Nanobody design against a Terasakiella transcriptional regulator

The target is a transcriptional regulator from Terasakiella, or possibly one domain of it.

Target sequence: MAQIERMRPPSHPGEALKAMVIDPRNIQVSELADAIEMSRKTVSQILNGKARMTPTTASKIARALNISPTPWVNMQTALDVYEAEQELRQWKPGKVWPEENTTA

The site combines helical residues (A19 to V21, T70 to W72, N74, M75, T77 and A78) with loop residues (M7 to P10 and N66 to S68). All structures and outcomes here are predictions from a structural model, plausible but untested by experiment.

The binder is a nanobody of 114 residues, numbered sequentially rather than by an antibody scheme. All mutations are in the nanobody, and each mutant is made from and compared with the current lead, the best design so far.

Starting design: QVQLQESGGGLVQAGGSLRLSCAASGSITSDDFMGWYRQAPGKQREFVAISWQRYTYYAGSVKGRFTISRDNAKNTVYLQMNSLEPEDTAVYYCNVVTDSGNYWGQGTQVTVSA

Predicted structure:
Amino acid sequence: MAQIERMRPPSHPGEALKAMVIDPRNIQVSELADAIEMSRKTVSQILNGKARMTPTTASKIARALNISPTPWVNMQTALDVYEAEQELRQWKPGKVWPEENTTA
Amino acid sequence: QVQLQESGGGLVQAGGSLRLSCAASGSITSDDFMGWYRQAPGKQREFVAISWQRYTYYAGSVKGRFTISRDNAKNTVYLQMNSLEPEDTAVYYCNVVTDSGNYWGQGTQVTVSA
């Protein structure tokens, strides 16, 4: 059981950005960190999926890489919701309103 | 606001190939993420492949065997799966991330027999 999940696929925006854009451009983590005025440790943690990519950090990185930040913010939001849903797996609200009818 | 429909799953012998399709309804652009995840019984959903603009990224276990591609005219993403192995057996889910939300298909079963 435990060995089946020894490697999680990159669903984290930092891991995806590193693999899809940063590494293929031969940009070093230290160079990126300097360019956006953040510590190498913080940037490395984000790019290795150990820390959240905040909208501010996503925007700094995107400006440095000359790409749009919005898709990466969206991906972090998707991850955040996934993690919240896992936390709430056993939880139910006290009331559920039915879906609103759009035919007015 | 985006609805996704997967197709192309089935039973195949080890070493074989399958091509999955995911048709999206609604507004999808190349700036949106489209990808594939899979879930084997009793396991957590795991990443398979993702496409954004001209870039693609794959899980290590499928790299070199699977290819993700898009057809913008049909609003469809594909997963070409070659050299299939029994451990690839899972329900495969299409995923799209846009400004308006994170969308999932209902899944298509892929079974790889030894």

The first mutant has T to I at position 56 in CDR2 and V to I at position 97 in CDR3. T56 grazes target M20, and V97 rests against target N74. Predicted affinity rises, and this becomes the current lead. I56 remains peripheral, while I97 also reaches target M75, although binder D31 loses touch with target P71. The extra carbon at 97 may fill space beside the methionine, but either mutation could be responsible.

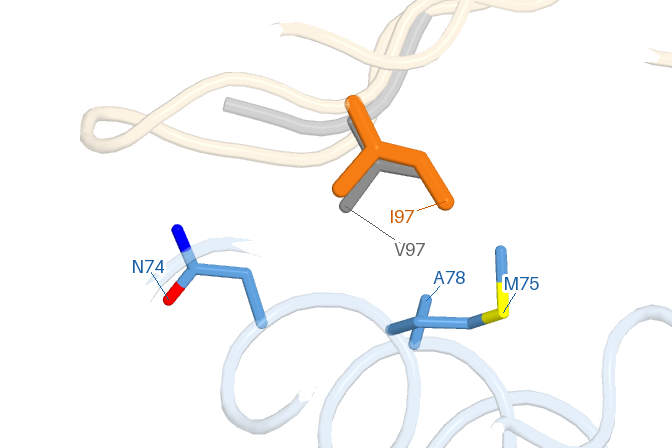
V to I at position 97 near target N74, M75 and A78, with the old side chain gray, the new one orange and target residues blue. Here and below, any dashes link polar atoms that lie close in one sampled model; some don't hold up in repeat predictions, and the text doesn't count them.

The next mutant combines F to M at position 33 in CDR1, I to Q at 97 and T to Y at 98. F33 lies against target P71, W72 and M75, I97 meets target N74 and M75, and T98 makes a backbone hydrogen bond with target N74. It is expected to be a much weaker binder. The model finds no reliable placement, perhaps because losing a ring and adding a polar amide both erode nonpolar packing.

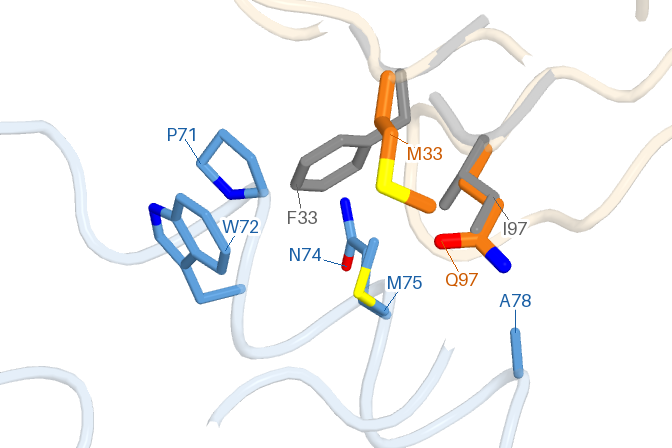
F to M at 33 and I to Q at 97, overlaid on the earlier pose near target P71, W72, N74 and M75.

I to L at position 56 and D to Y at 99 replace a residue that skims target M20 and one that hydrogen bonds to target N74. The pair is predicted to destabilize the complex greatly. No dependable pose emerges. Trading a small hydrogen-bonding group for a bulky ring seems the likelier cause, though the leucine may contribute.

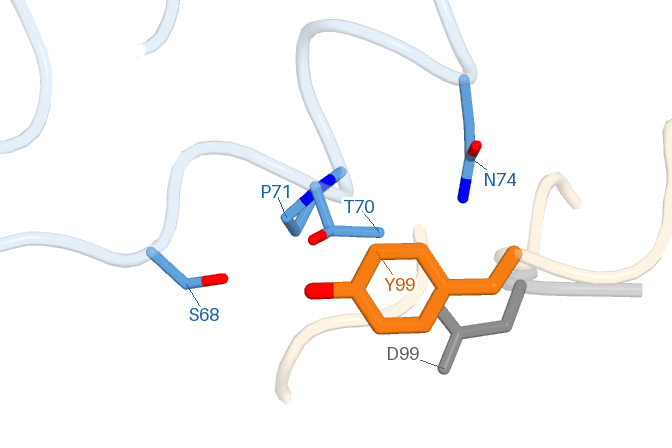
D to Y at 99, overlaid on the earlier pose near target T70, P71 and N74.

Another mutant has W to V at position 52, Y to M at 55 and T to S at 98. In CDR2, W52 contacts target V21, I67 and W72, and Y55 contacts target M20 and V21, while T98 has its backbone bond to target N74. This is expected to be a stronger binder, and all three mutations carry forward.

The pose shifts, bringing V52 against target P71 and W72 and M55 against target V21 and W72, with S98 only brushing target N74. Binder D31 gains contact with target T70 and P71, and binder R54 no longer sits near the like charge of target R25. Smaller side chains may let the nanobody settle more comfortably and relieve that repulsion.

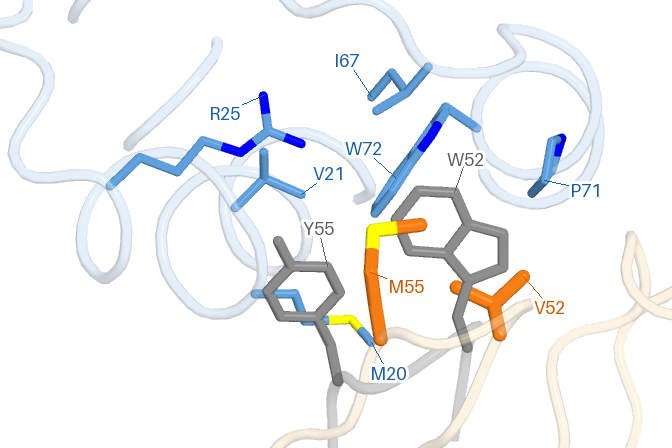
W to V at 52 and Y to M at 55 near target M20, V21, R25, I67, P71 and W72.

D to S at position 31, F to Y at 33 and Y to D at 57 come next. D31 touches target T70 and P71, F33 now contacts target M20, P71, W72 and M75, and Y57 covers target A19 and M20. Predicted affinity falls steeply, and the placement becomes uncertain. A hydroxyl at 33 and a charge at 57 would both face nonpolar surface, where shedding water is costly.

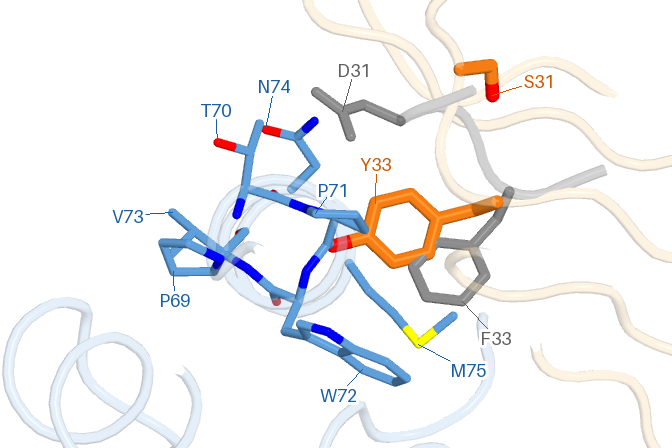
F to Y at 33 and D to S at 31, overlaid on the earlier pose near target T70, P71, W72 and M75.

V to Y at position 52 is joined by two reversions, I to T at 56 and I to V at 97. V52 sits against target P71 and W72, I56 grazes target M20, and I97 meets target N74 and M75. A far weaker binder is expected, with no trustworthy pose. The shifted arrangement may lack room for a ring at 52, although the starting design accommodates tryptophan there.

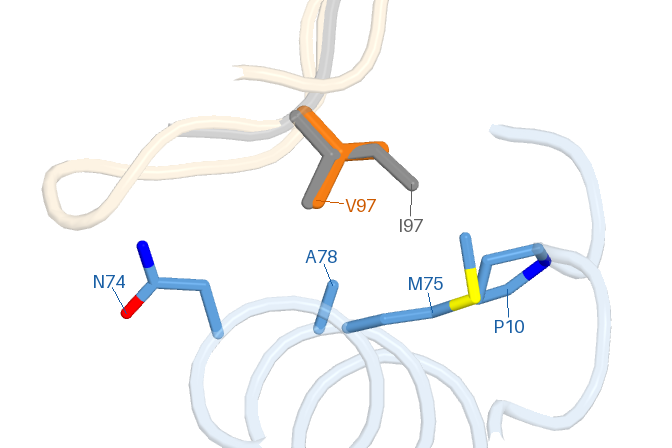
I to V at 97, overlaid on the earlier pose near target N74, M75 and A78.

Within CDR3, I to N at position 97 and N to S at 102 alter the contact with target N74 and M75 and a faint one with target P10 and A78, respectively. These mutations are predicted to destabilize the complex severely. The model cannot settle on a pose. Asparagine is close to isoleucine in size but polar, so it probably suits the target's methionine poorly.

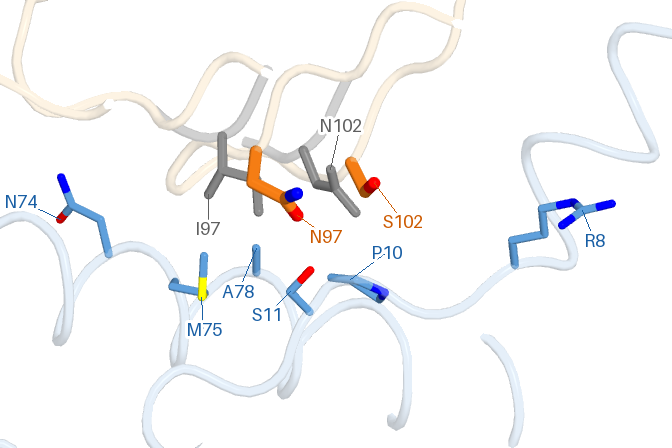
I to N at 97 and N to S at 102 near target P10, N74, M75 and A78.

F to S at position 33 and Y to R at 57 remove the ring amid target M20, P71, W72 and M75 and the ring over target A19 and M20. Predicted affinity falls sharply. No convincing complex forms, plausibly because serine leaves much of that hydrophobic patch uncovered.

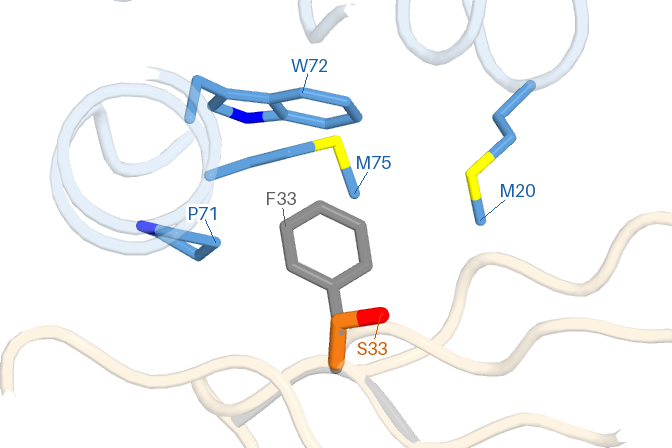
F to S at 33, overlaid on the earlier pose near target M20, P71, W72 and M75.

A further mutant carries D to N at position 31, Y to R at 57 and S to R at 98. The old residues touch target T70 and P71, target A19 and M20, and, lightly, target N74. It is expected to be a weaker binder. In a shifted pose, N31 and R57 keep their predecessors' partners, R98 finds no steady partner, and binder S100 picks up target T77. Arginine's aliphatic stem may only partly replace a ring, but the contacts do not clearly explain the loss.

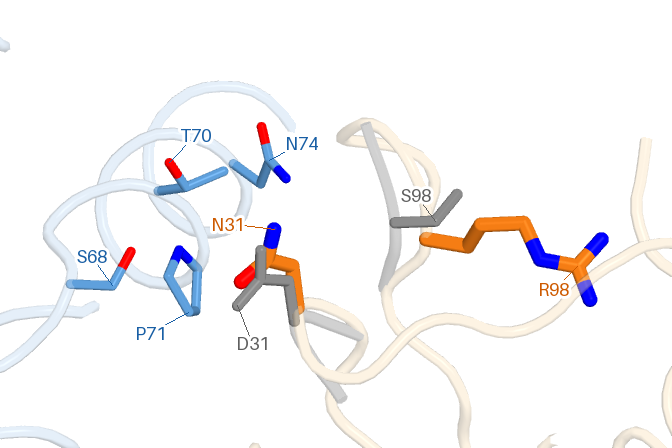
D to N at 31 and S to R at 98 near target T70, P71 and N74.

F to M at position 33 appears with Y to G at 57 and S to D at 98. F33 spans target M20, P71, W72 and M75, Y57 covers target A19 and M20, and S98 brushes target N74. The predicted result is a large fall in affinity. The nanobody moves: M33 retains only target M75, while G57 and D98 make just glancing contact. Binder M55 gains target I67, but D31 loses target P71. The missing aromatic packing is the likely cost.

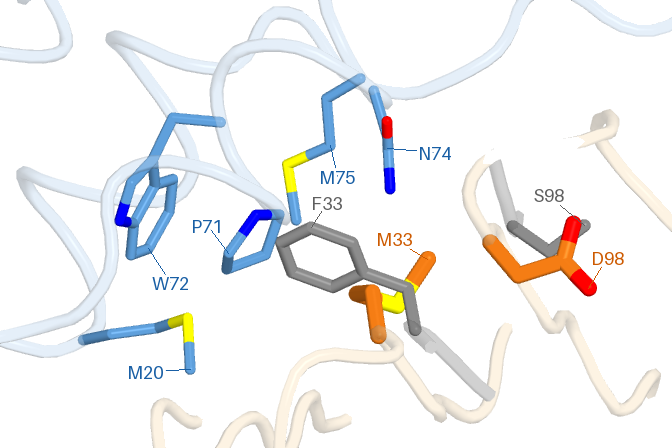
F to M at 33 and S to D at 98 near target M20, P71, W72, N74 and M75.

The following mutant has F to G at position 33, Y to T at 57 and I to F at 97. These sites face the target's patch around W72, its A19 and M20, and its N74 and M75, respectively. The combination is predicted to be strongly destabilizing and yields no reliable pose. A new ring at 97 apparently cannot make up for those removed, and may itself crowd the helix.

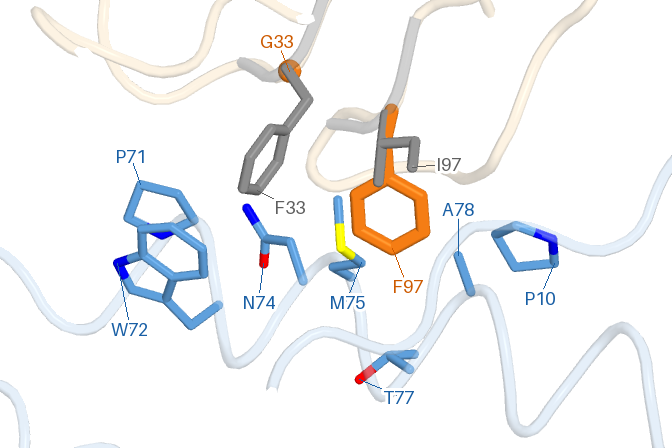
I to F at 97 and F to G at 33, overlaid on the earlier pose near target P71, W72, N74 and M75.

I to V at position 97 and S to T at 98 restore starting residues where I97 contacts target N74 and M75 and S98 skims target N74. Predicted affinity is essentially unchanged, and the current lead stays. V97 keeps target M75, T98 lightly touches target N74, and binder N102 and W104 gain hydrogen bonds to the backbone of target R8. Either branched nonpolar residue seems adequate at 97, which casts further suspicion on tyrosine at 52 in the earlier mutant.

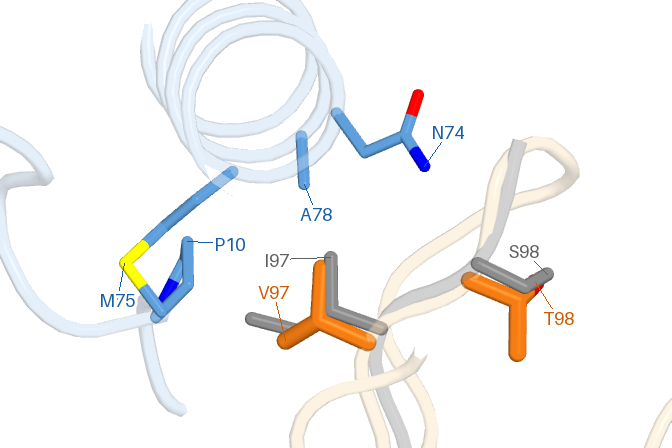
I to V at 97 and S to T at 98 near target N74, M75 and A78.

F to Y at position 33, M to N at 55 and Y to F at 57 are tried together. F33 contacts target M20, P71, W72 and M75, M55 contacts target V21 and W72, and Y57 contacts target A19 and M20. This mutant is expected to bind far more weakly. Its placement is unresolved, possibly because the new hydroxyl at 33 and amide at 55 both point toward hydrophobic groups.

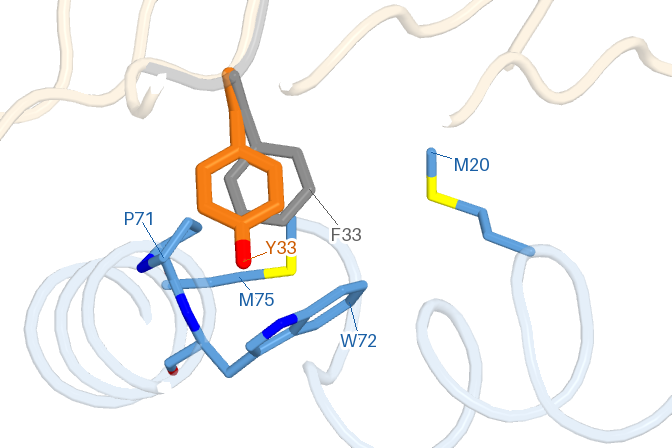
F to Y at 33, overlaid on the earlier pose near target M20, P71, W72 and M75.

S to G at position 51, M to F at 55 and D to S at 99 form another mutant. S51 grazes target M20, M55 lies against target V21 and W72, and D99 by now only brushes target N74. The set is predicted to stabilize the complex and becomes the current lead.

With a shift in pose, F55 contacts target M20, V21 and I67, S99 sits closer against target N74, and framework residue F47 gains target P10. G51 stays marginal. Phenylalanine plausibly suits this nonpolar cluster, and a small neutral serine may approach the helix more easily, though their contributions cannot be separated.

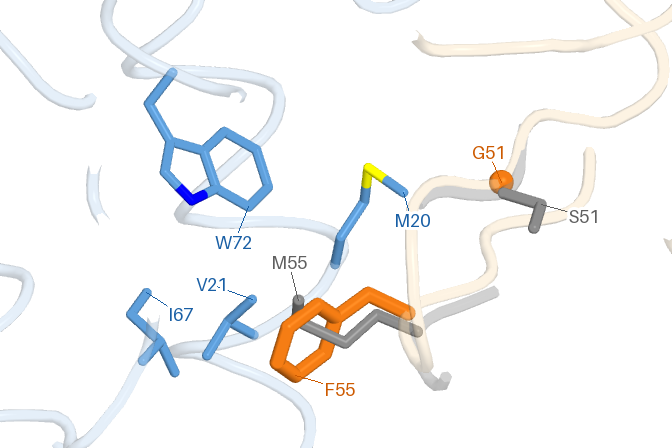
M to F at 55 and S to G at 51 near target M20, V21, I67 and W72.

Next are D to G at position 31, F to E at 33 and Y to F at 57. D31 meets target T70 and P71, F33 occupies the patch around target W72, and Y57 covers target A19 and M20. Affinity is predicted to fall heavily, and no credible pose remains. Burying a carboxylate among nonpolar residues at 33 is the most obvious liability.

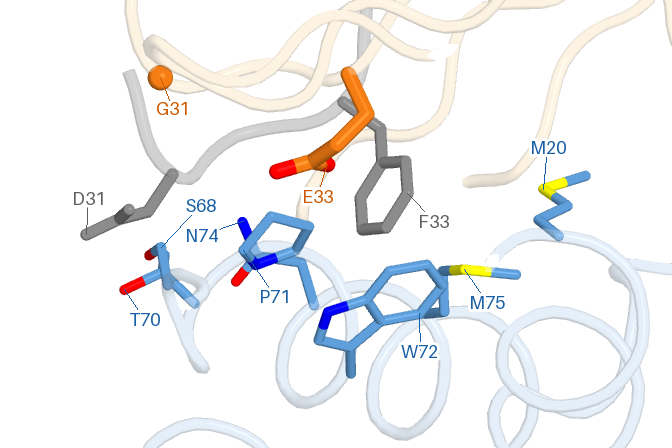
F to E at 33 and D to G at 31 near target M20, T70, P71, W72 and M75.

S to T at position 98 and G to P at 101 affect slight contacts, S98 with target N74 and A78 and G101 with target A78. The pair is predicted to destabilize the complex markedly, leaving the pose undetermined. Since earlier designs tolerate T98, proline is the likelier culprit, perhaps by denying CDR3 a backbone shape that glycine allows.

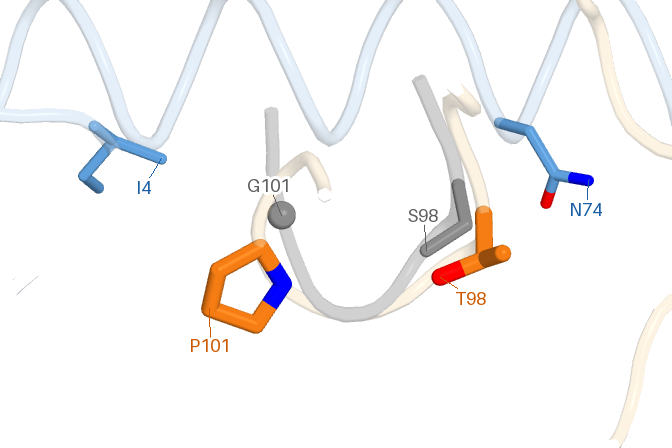
G to P at 101 and S to T at 98, shown with target I4 and N74.

D to S at position 31, F to S at 33 and S to R at 99 change the residues against target T70 and P71, the patch around target W72, and target N74, respectively. A much weaker binder is expected. The model offers no dependable arrangement. Serine may leave a cavity at 33, and arginine may be too long at 99.

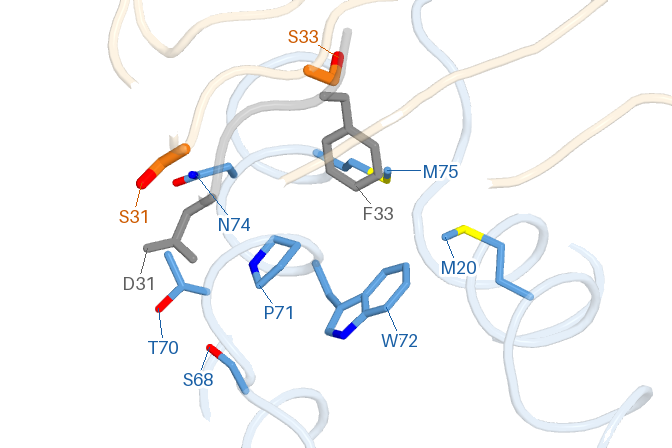
D to S at 31 and F to S at 33 near target M20, T70, P71, W72 and M75.

D to S at position 31 and S to R at 99 are also tried with F33 intact, again altering the contacts with target T70, P71 and N74. Predicted affinity falls a long way. The pose shifts, neither new residue holds a steady contact, and binder F47 loses target P10. This pair suffices for a large loss, so the preceding result cannot be assigned to position 33 alone.

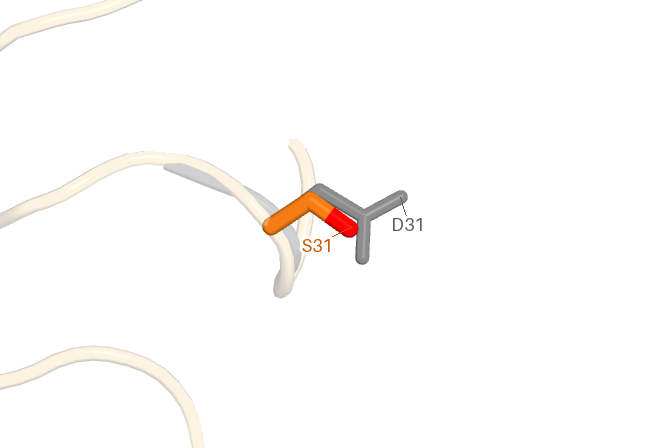
D to S at 31, with the old binder overlaid on the new pose and no target residue close enough to draw.

Y to G at position 57 is combined with S to T at 98 and S to G at 99. Y57 covers target A19 and M20, S98 skims target N74 and A78, and S99 rests on target N74. The mutations are predicted to destabilize the complex substantially. In the altered pose, G57 only grazes target M20, and T98 and G99 only graze target N74. Binder R45 gains target R8, but F47 leaves target P9 and P10. Removing side chains at 57 and 99 probably loosens the packing on both target helices.

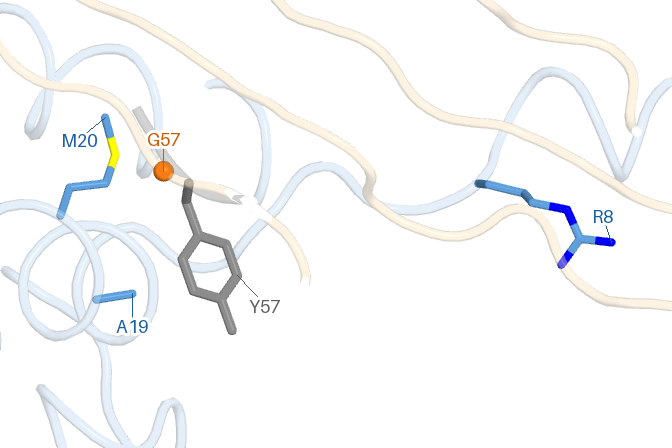
Y to G at 57, shown with target R8, A19 and M20.

The best design overall is the current lead, which differs from the start by G51, V52, F55, I56, I97, S98 and S99. It is expected to be a much stronger binder than the starting design, although its modelled interface is only moderately confident.

Final design: QVQLQESGGGLVQAGGSLRLSCAASGSITSDDFMGWYRQAPGKQREFVAIGVQRFIYYAGSVKGRFTISRDNAKNTVYLQMNSLEPEDTAVYYCNVISSSGNYWGQGTQVTVSA

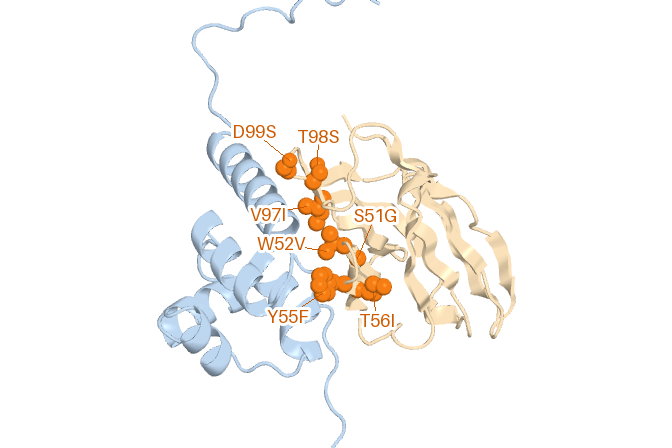
The whole final complex, with the target pale blue, the binder pale orange and side chains that differ from the start as orange spheres.

The predictions favor a binder that covers this target's nonpolar surface. Binder F33 is central, against target M20, P71, W72 and M75, and Y57 covers target A19 and M20. Every mutant replacing either fares worse, though always alongside other mutations. The favored neighbors are a compact V52 against target P71 and W72, an aromatic F55 against target M20, V21 and I67, and isoleucine or valine at 97 against target M75.

Around that core, the model favors keeping D31 by target T70 and P71, a small S99 by target N74, and a flexible G101. Binder R54 hydrogen bonds to the backbone of target N66, while Y37, E46, F47 and I50 meet the target's loop at M7, P9 and P10. The predictions argue against polar or charged replacements at 33 and 97, loss of the tyrosine at 57, bulky side chains at 98 and 99, and proline at 101.